# Antibody Fv mutations against a MoaD/ThiS family protein

The target is a MoaD/ThiS family protein from a Candidatus Bathyarchaeota archaeon.

Target sequence: MVCVRVRFYASLRDEIGAEEVVMYLSDSSFYSLLSRLKALFDGRADRLFSEDGKLRDGLIVSVNNSIVHLSNVRELKLCENDIVDFMPAPSGG

Starting Fv: VH: QVQLVQSGAEVKKPGSSVKVSCKASGGFKEYHAIGWVRQAPGQGLEWMGVIYPEDGDTDYPQRFQGRVTITADESTATAYMELRSLRSDDTAVYYCARVLVFSRGSVLIRYWGQGTLVTVSS VL: DIQMTQSPSSLSASVGDRVTITCRASDMVRYALNWYQHKPGEAPKLLIYSAFTLHTGVPSRFSGSGSGTDFTLTINNLQPEDFATYYCQQGFRSPTSFGGGTKVEIK

The two are predicted to dock like this:
């Protein structure tokens, strides 16, 4: 079982209604994390996910401060105590 | 909205059994399970067990193993808890609960039913 | 099995007070510690999960802290609706278990 910390930044934090949550995963895949987050934030899941279940456009995701390319999230594995950050893409500057 | 609606209060004699129903509005949800918790008068909350509707697996604490059976009917979105060989100290309010499952054994109780009073007396 | 010990078992407080409730696990539960509020005649309700994350709709005067084995629920600026019994629950290892509860009563 892998323990990861998930953090939400900027306007996303207010939209989700949480700044940080700790998740426990038996399957360490990033996909598993996304599925569990969708279940946790059921009434607010549209803030992170499109109707087809994929992450919304305009989000930046990082693992341990390294930006993740969303096209490769299926192959991404998480480790104990990883920090996963979600934030909206900057509007400019 | 998520609601859990339980069957009504029951009065039972020692040695008999009781079966409490719990209807999950909106159906059973992925990554969720149905758990059961009871509270005897003047006592705290006591975990009785859980069913994982996805595969029908159950998990019971040792003190209830052999006396409790939790089942689920997906077609009616209803879970059941049966407690056998009732004793007077089984008098309690019984709650069903919708539980978010992070992994097997790692649970968060998100929603509770209204409770069902079961009274066991001679 | 993991035993959860809450302290105190009851306390008396006035509106406006700061109240602190502690919960200790007999073995490591990391951050998998949840808090519930229970009023007579009502179902319990989730207050805090993951030791420190407030459930949707819970007022910010509630906070949780701790990790591992020692956890604290704090209520700042106690309100009349906060008089209730509070339970911790470890969700880390099967079977899950609750603390004995802390009854917060009006002084």
């Amino acid at each position: 079982m892998v323990c990861v910390r998930v953090r939400f930044y900027a306007s996303l934090r207010d939209e989700i209604g949480a700044e940080e949550v700790v998740m426990y995963l038996s399957d360490s895949s990033f996909y598993s994390l996304l599925s569990r987050l969708k279940a946790l934030f059921d009434g607010r899941a549209d803030r992170l996910f499109s109707e087809d279940g994929k992450l919304r456009d305009g989000l930046i995701v990082s693992v341990n401060n390294s930006i993740v390319h969303l096209s490769n999230v299926r192959e991404l594995k998480l480790c104990e105590n990883d920090i996963v950050d979600f934030m909206p893409a900057p509007s400019g500057g | 909205q998520v609601q859990l609606v339980q069957s009504g209060a029951e009065v039972k004699k020692p040695g008999s059994s009781v079966k409490v129903s719990c209807k999950a509005s909106g159906g059973f949800k992925e990554y969720h399970a149905i758990g059961w918790v009871r509270q005897a008068p003047g006592q705290g909350l006591e975990w009785m067990g859980v069913i994982y509707p996805e595969d029908g697996d159950t998990d019971y604490p040792q003190r209830f193993q052999g006396r409790v059976t939790i089942t689920a009917d997906e077609s009616t979105a209803t879970a059941y808890m049966e407690l056998r060989s009732l004793r007077s100290d089984d008098t309690a309010v019984y709650y069903c609960a919708r539980v978010l499952v992070f992994s097997r054994g790692s649970v968060l109780i998100r929603y509770w039913g209204q409770g069902t009073l079961v009274t066991v007396s001679s | 099995d993991i035993q959860m010990t809450q302290s105190p078992s009851s306390l008396s407080a006035s509106v406006g007070d700061r109240v602190t409730i502690t919960c200790r696990a007999s073995d490591m539960v990391r951050y998998a510690l949840n808090w519930y509020q229970h009023k007579p005649g009502e179902a319990p309700k989730l207050l805090i999960y993951s030791a420190f994350t407030l459930h949707t709709g819970v007022p910010s005067r509630f906070s949780g802290s701790g990790s591992g084995t020692d956890f604290t629920l704090t209520i700042n600026n106690l309100q009349p609706e906060d008089f209730a019994t509070y339970y911790c629950q470890q969700g880390f290892r099967s079977p899950t278990s609750f603390g004995g509860g802390t009854k917060v009563e009006i002084k």

The site spans strand residues (R5, E20–V22, Y24), helical residues (I16, S35, R36, A39–F41, R44) and loops (M1, G17, A18, D42). Binder residues are marked HC (heavy chain) or LC (light chain), and unmarked residues are the target's. Numbering is sequential along each chain.

All structures and outcomes here are computed rather than measured. Each candidate is compared with the template, the best design up to that point.

## HC R110Y + LC R30Q

These mutations remove arginines from CDR-H3 and CDR-L1 of the starting design, which has no reliable pose and so no assignable contacts. On a quick pass, the pair seems to hurt predicted binding. The candidate also lacks a reliable pose, leaving the decline unexplained.

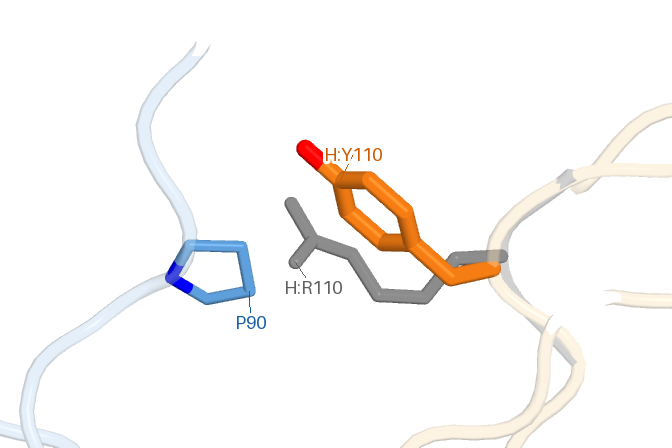
HC R110Y near P90, with the old binder overlaid on the new pose (old side chain gray, new orange, target blue). Throughout, dashed lines are the polar contacts of just the one model drawn; the discussion ignores those that don't recur across predictions.

## HC S103M + LC F52D

CDR-H3 gains a hydrophobic side chain and CDR-L2 trades a ring for an acid, at positions without known contacts. Predicted affinity declines from the template. Placement remains uncertain, so no structural reason emerges.

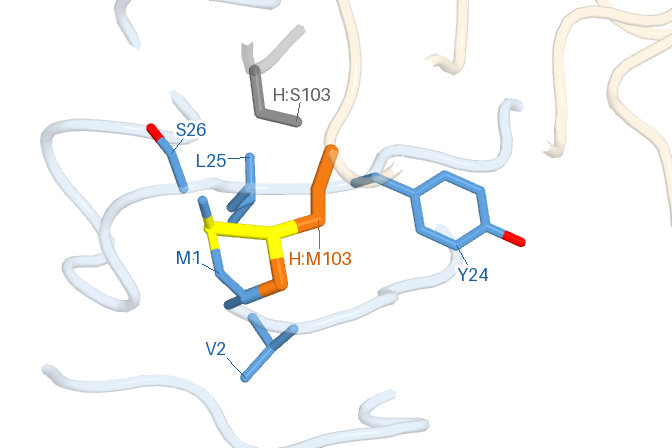
HC S103M with M1, V2 and Y24–S26.

## LC Y49V + LC F52Y

A framework tyrosine shrinks and a CDR-L2 ring gains a hydroxyl, again without known contacts. With these mutations, modelled binding goes down. No dependable pose appears, and the starting design remains the template.

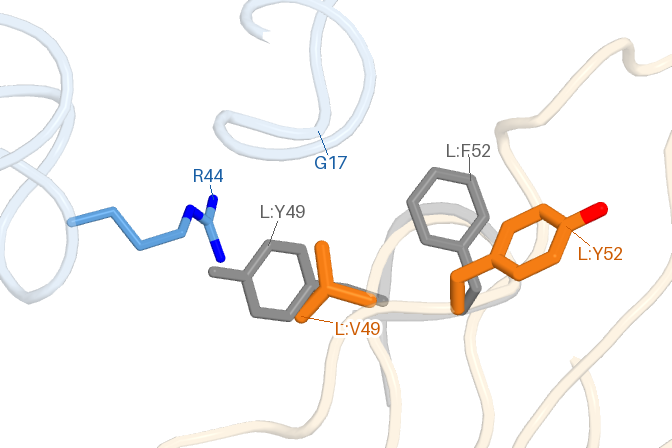
LC Y49V + LC F52Y with G17 and R44, the old binder overlaid on the new pose.

## HC F102Y + LC T56Y

Tyrosines enter CDR-H3 and CDR-L2 of the still unplaced binder. The pair seems to help predicted binding greatly and is carried forward.

A defined pose appears. HC Y102 lies against M23 and Y24, its backbone hydrogen-bonding to R36, while LC Y56 rests on R44. Aromatic rings suit both tyrosine and arginine neighbors and may anchor the binder, though neither mutation is tested alone.

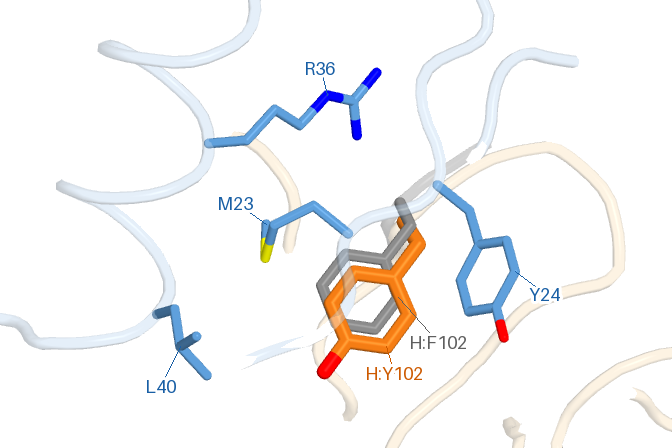
HC F102Y with M23, Y24, R36 and L40.

## HC R104K + HC R110K

In CDR-H3, HC R104 has no persistent contact, while HC R110 hydrogen-bonds to the backbone of A39 and L40. Predicted affinity improves, and both lysines join the template.

HC K110 keeps those bonds and adds a salt bridge to D42, while HC K104 stays unengaged. HC Y111 also gains contact with D42, and LC T53 with V21. The compact lysine amine plausibly fits between backbone carbonyls and the acid, although its effect is not isolated.

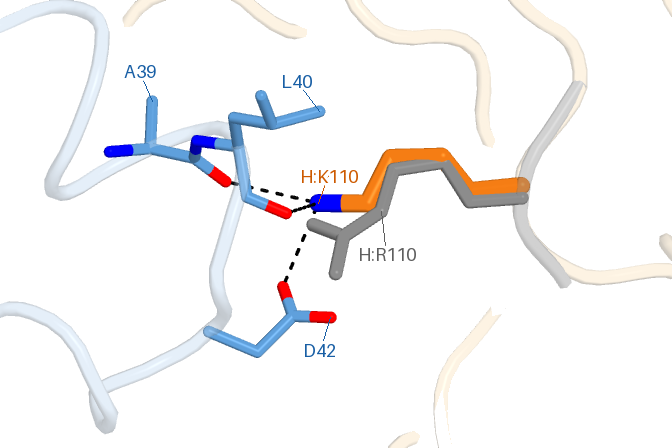
HC R110K with A39, L40 and D42.

## HC Y31W + HC S103L

HC Y31 in CDR-H1 covers S35, R36 and A39, and HC S103 grazes M1. Enlarging both lowers modelled binding.

HC W31 retains the helix contacts and hydrogen-bonds to S35, HC L103 meets M1 and S26, and LC R30 reaches Y24. These added contacts do not explain the decline.

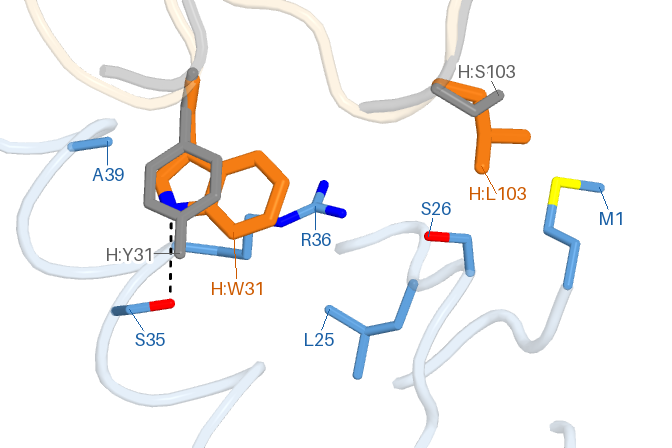
HC Y31W + HC S103L with M1, S26, S35, R36 and A39.

## HC Y31Q + LC S50W

HC Y31 lies along the helix, while LC S50 in CDR-L2 touches V22 and hydrogen-bonds to its backbone. The pair seems to hurt predicted binding badly.

The pose becomes unreliable. Glutamine gives up a broad packing face, and tryptophan may be too large to sit against the strand.

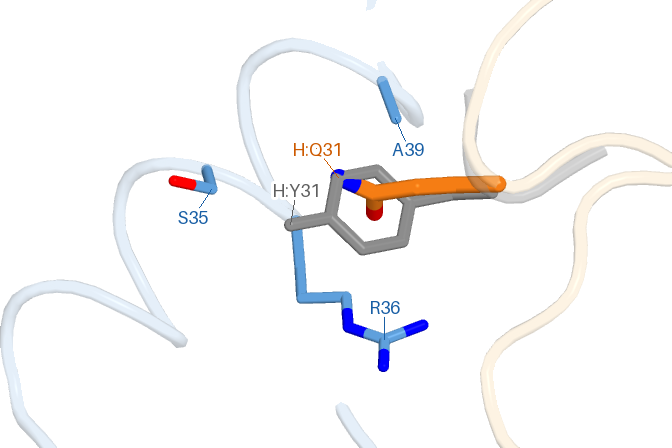
HC Y31Q with S35, R36 and A39, overlaid on the template's pose.

## LC S50V + LC L54I

LC S50 bonds to the V22 backbone, and LC L54 only brushes G17. Predicted affinity falls far below the template's.

LC V50 still touches V22 but loses the hydrogen bond, while LC I54 remains marginal. The missing serine hydroxyl is the likelier cause, since valine can cover a polar backbone group without satisfying it.

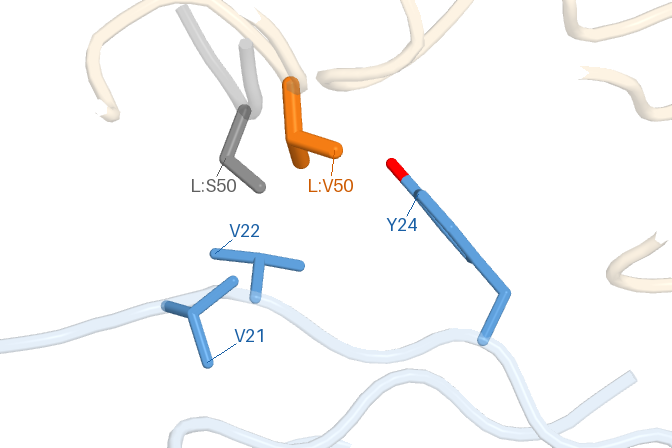
LC S50V with V21, V22 and Y24.

## HC Y102V + HC K110Y

HC Y102 contacts Y24 and the R36 region, and HC K110 engages A39, L40 and D42. With both replaced, modelled binding drops steeply.

No dependable pose remains. Tyrosine cannot form the salt bridge to D42, a plausible cost, but the smaller side chain at HC 102 may also contribute.

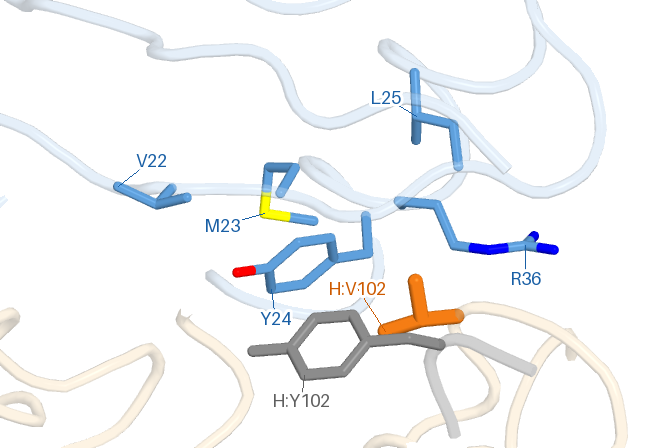
HC Y102V with V22–L25 and R36.

## LC S50D + LC L54S

These mutations replace the serine bonded to V22 and the leucine skimming G17. They seem to hurt predicted binding severely.

The binder loses its defined placement. Aspartate normally cannot donate a hydrogen bond as serine does, and its charge may be unwelcome against the strand.

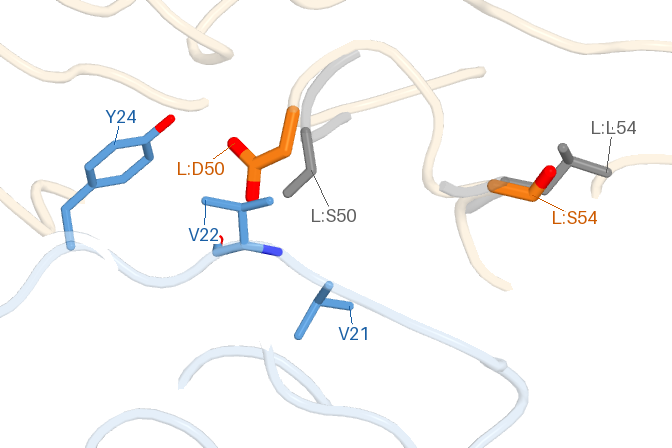
LC S50D + LC L54S with V21, V22 and Y24, overlaid on the template's pose.

## HC Y102V + LC F52L

HC Y102 rests on Y24 and bonds through its backbone to R36, while LC F52 covers E20 and V22. Predicted affinity declines sharply.

HC V102 keeps Y24 but loses the bond, LC L52 only grazes R5 and V22, and LC R30 shifts from C3 to Y24. Leucine probably covers the strand less well than a flat ring, though either mutation could be responsible.

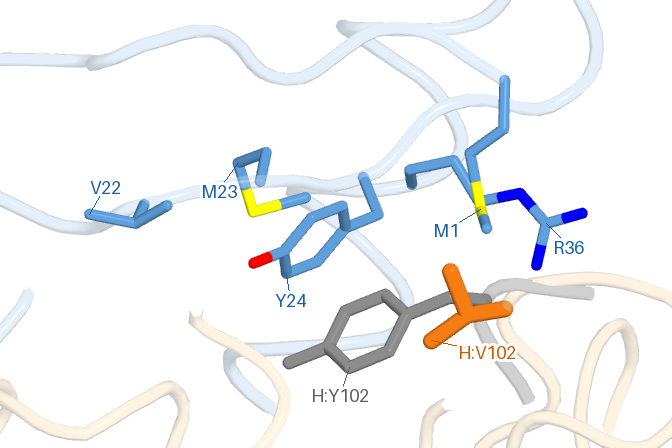
HC Y102V with M1, V22–Y24 and R36.

## HC Y102I + LC R30G + LC F92Y

HC Y102 engages Y24 and R36, LC R30 touches C3 and forms a salt bridge with E80, and LC F92 in CDR-L3 contacts M1. With all three mutations, modelled binding goes up, and the candidate becomes the template.

LC Y92 now spans M1 and Y24. However, HC I102 only skims Y24 and R36, LC G30 scarcely reaches Y24, and LC A32 loses a backbone hydrogen bond to Y24. The wider reach of LC Y92 may help, but contacts alone do not explain the gain. A ring at HC 102 appears dispensable in this combination.

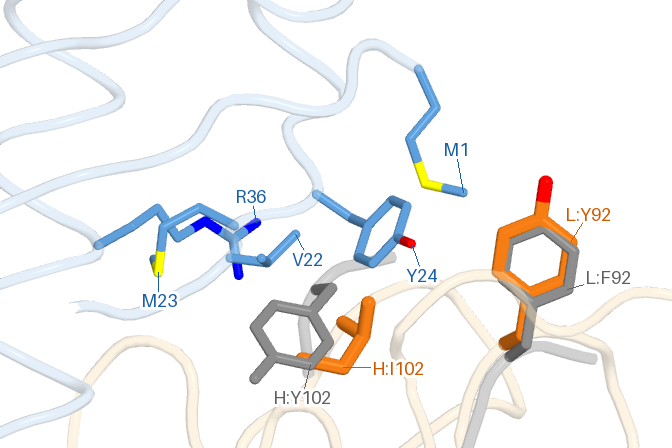
HC Y102I + LC F92Y with M1, V22–Y24 and R36.

## HC Y31S + LC T53K + LC Y92I

HC Y31 covers the helix, LC T53 touches V21 and hydrogen-bonds to the E20 backbone, and LC Y92 contacts M1 and Y24. The set seems to hurt predicted binding greatly.

The pose is no longer reliable. Removing two rings and a short hydrogen-bonding side chain probably loosens several parts of the interface at once.

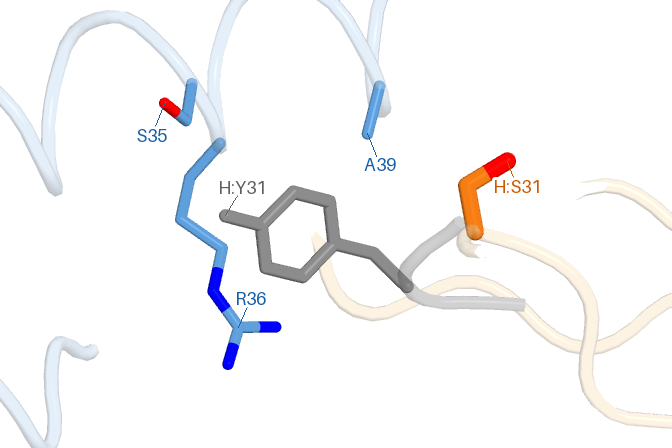
HC Y31S with S35, R36 and A39, overlaid on the template's pose.

## LC Y31R + LC Y56S

LC Y31 in CDR-L1 hydrogen-bonds to R5, rests on V22 and bonds through its backbone to Y24, while LC Y56 lies against R44. Predicted affinity shows a large decline.

Placement becomes uncertain. The new arginine may repel R5, and serine is probably too short to cover R44.

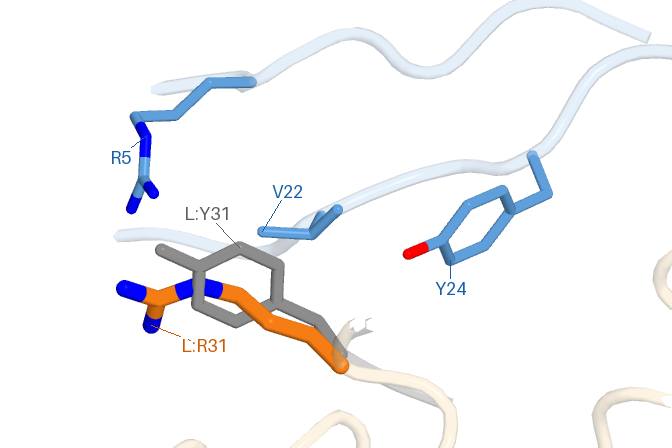
LC Y31R with R5, V22 and Y24, overlaid on the template's pose.

## HC S106N + HC K110L

HC S106 has no lasting contact, whereas HC K110 bonds to A39, L40 and D42. With these mutations, modelled binding falls substantially.

HC N106 grazes M1 and Y24, and HC L110 merely brushes A39 and L40. HC K29 picks up a salt bridge to D42, while HC H32 touches D42 and bonds to the A39 backbone. These substitutes apparently cannot make up for the lost amine.

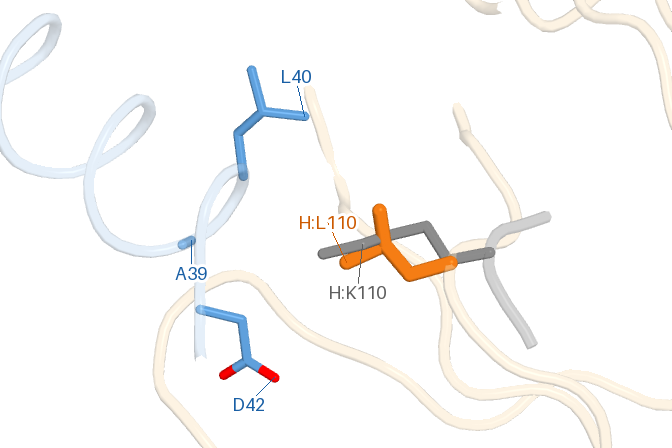
HC K110L with A39, L40 and D42.

## LC A32Y + LC F52L

LC A32 sits against Y24, and LC F52 against E20 and V22. The pair seems to hurt predicted binding heavily.

No reliable pose survives. Tyrosine may crowd Y24, and LC F52L again accompanies a large loss, consistent with a preference for the ring.

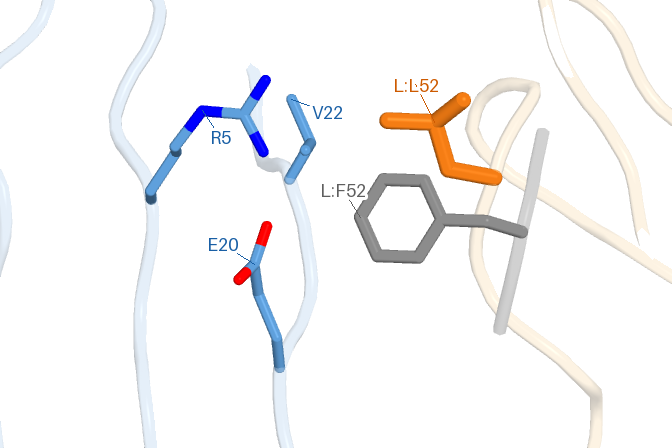
LC F52L with R5, E20 and V22.

## LC F52Y + LC Y92R

LC F52 covers E20 and V22, and LC Y92 covers M1 and Y24. Predicted affinity ends far below the template's.

LC Y52 keeps V22 and hydrogen-bonds to R5 and E20, but LC Y31 loses its own bond to R5. LC R92 retains Y24 without M1, and HC I102 gains a backbone bond to R36. Competition for R5 and lost coverage of M1 may outweigh the new bonds.

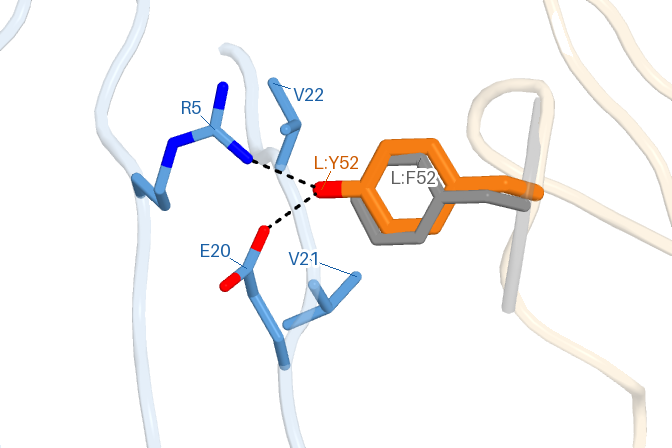
LC F52Y with R5 and E20–V22.

## The resulting design

The best design carries HC F102I + HC R104K + HC R110K + LC R30G + LC T56Y + LC F92Y. It has a confidently modelled interface and far better predicted binding than the start.

Final Fv: VH: QVQLVQSGAEVKKPGSSVKVSCKASGGFKEYHAIGWVRQAPGQGLEWMGVIYPEDGDTDYPQRFQGRVTITADESTATAYMELRSLRSDDTAVYYCARVLVISKGSVLIKYWGQGTLVTVSS VL: DIQMTQSPSSLSASVGDRVTITCRASDMVGYALNWYQHKPGEAPKLLIYSAFTLHYGVPSRFSGSGSGTDFTLTINNLQPEDFATYYCQQGYRSPTSFGGGTKVEIK

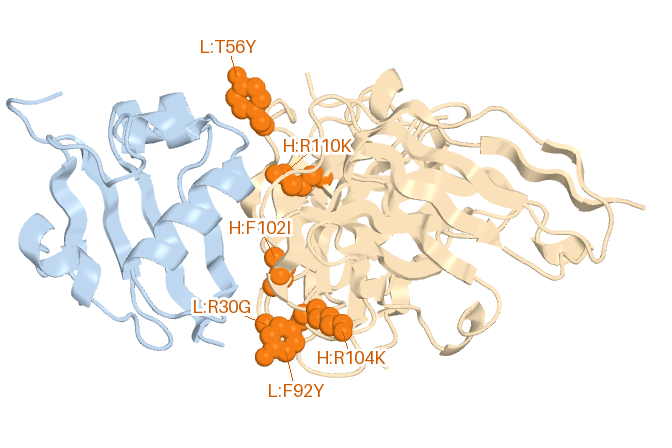
The final complex, with the target pale blue, the binder pale orange and side chains that differ from the start as orange spheres.

## What the target wants

Because mutations always come in combination, preferences at single positions are inferences.

On the helical side, the predictions favor lysine at HC 110 for D42 and the A39 and L40 backbone, supported by HC Y111 at D42. They also favor tyrosine at HC 31 over S35, R36 and A39, and at LC 56 against R44. HC H32, HC L100 and LC Y49 cover A39, L40 and V21 between them, while the HC V101 backbone bonds to R36.

Along the strand, they favor small hydroxyl side chains at LC 50 and LC 53 for the V22 and E20 backbone. Around these, they prefer phenylalanine at LC 52, tyrosine at LC 31 for R5 and V22, alanine at LC 32 beside Y24, and tyrosine at LC 92 across M1 and Y24.

The predictions disfavor uncharged residues at HC 110, bulk or charge at LC 50, a positive charge facing R5, and replacement of the rings in the final interface. Extra contacts alone are a poor guide, since several candidates gain them while losing predicted affinity.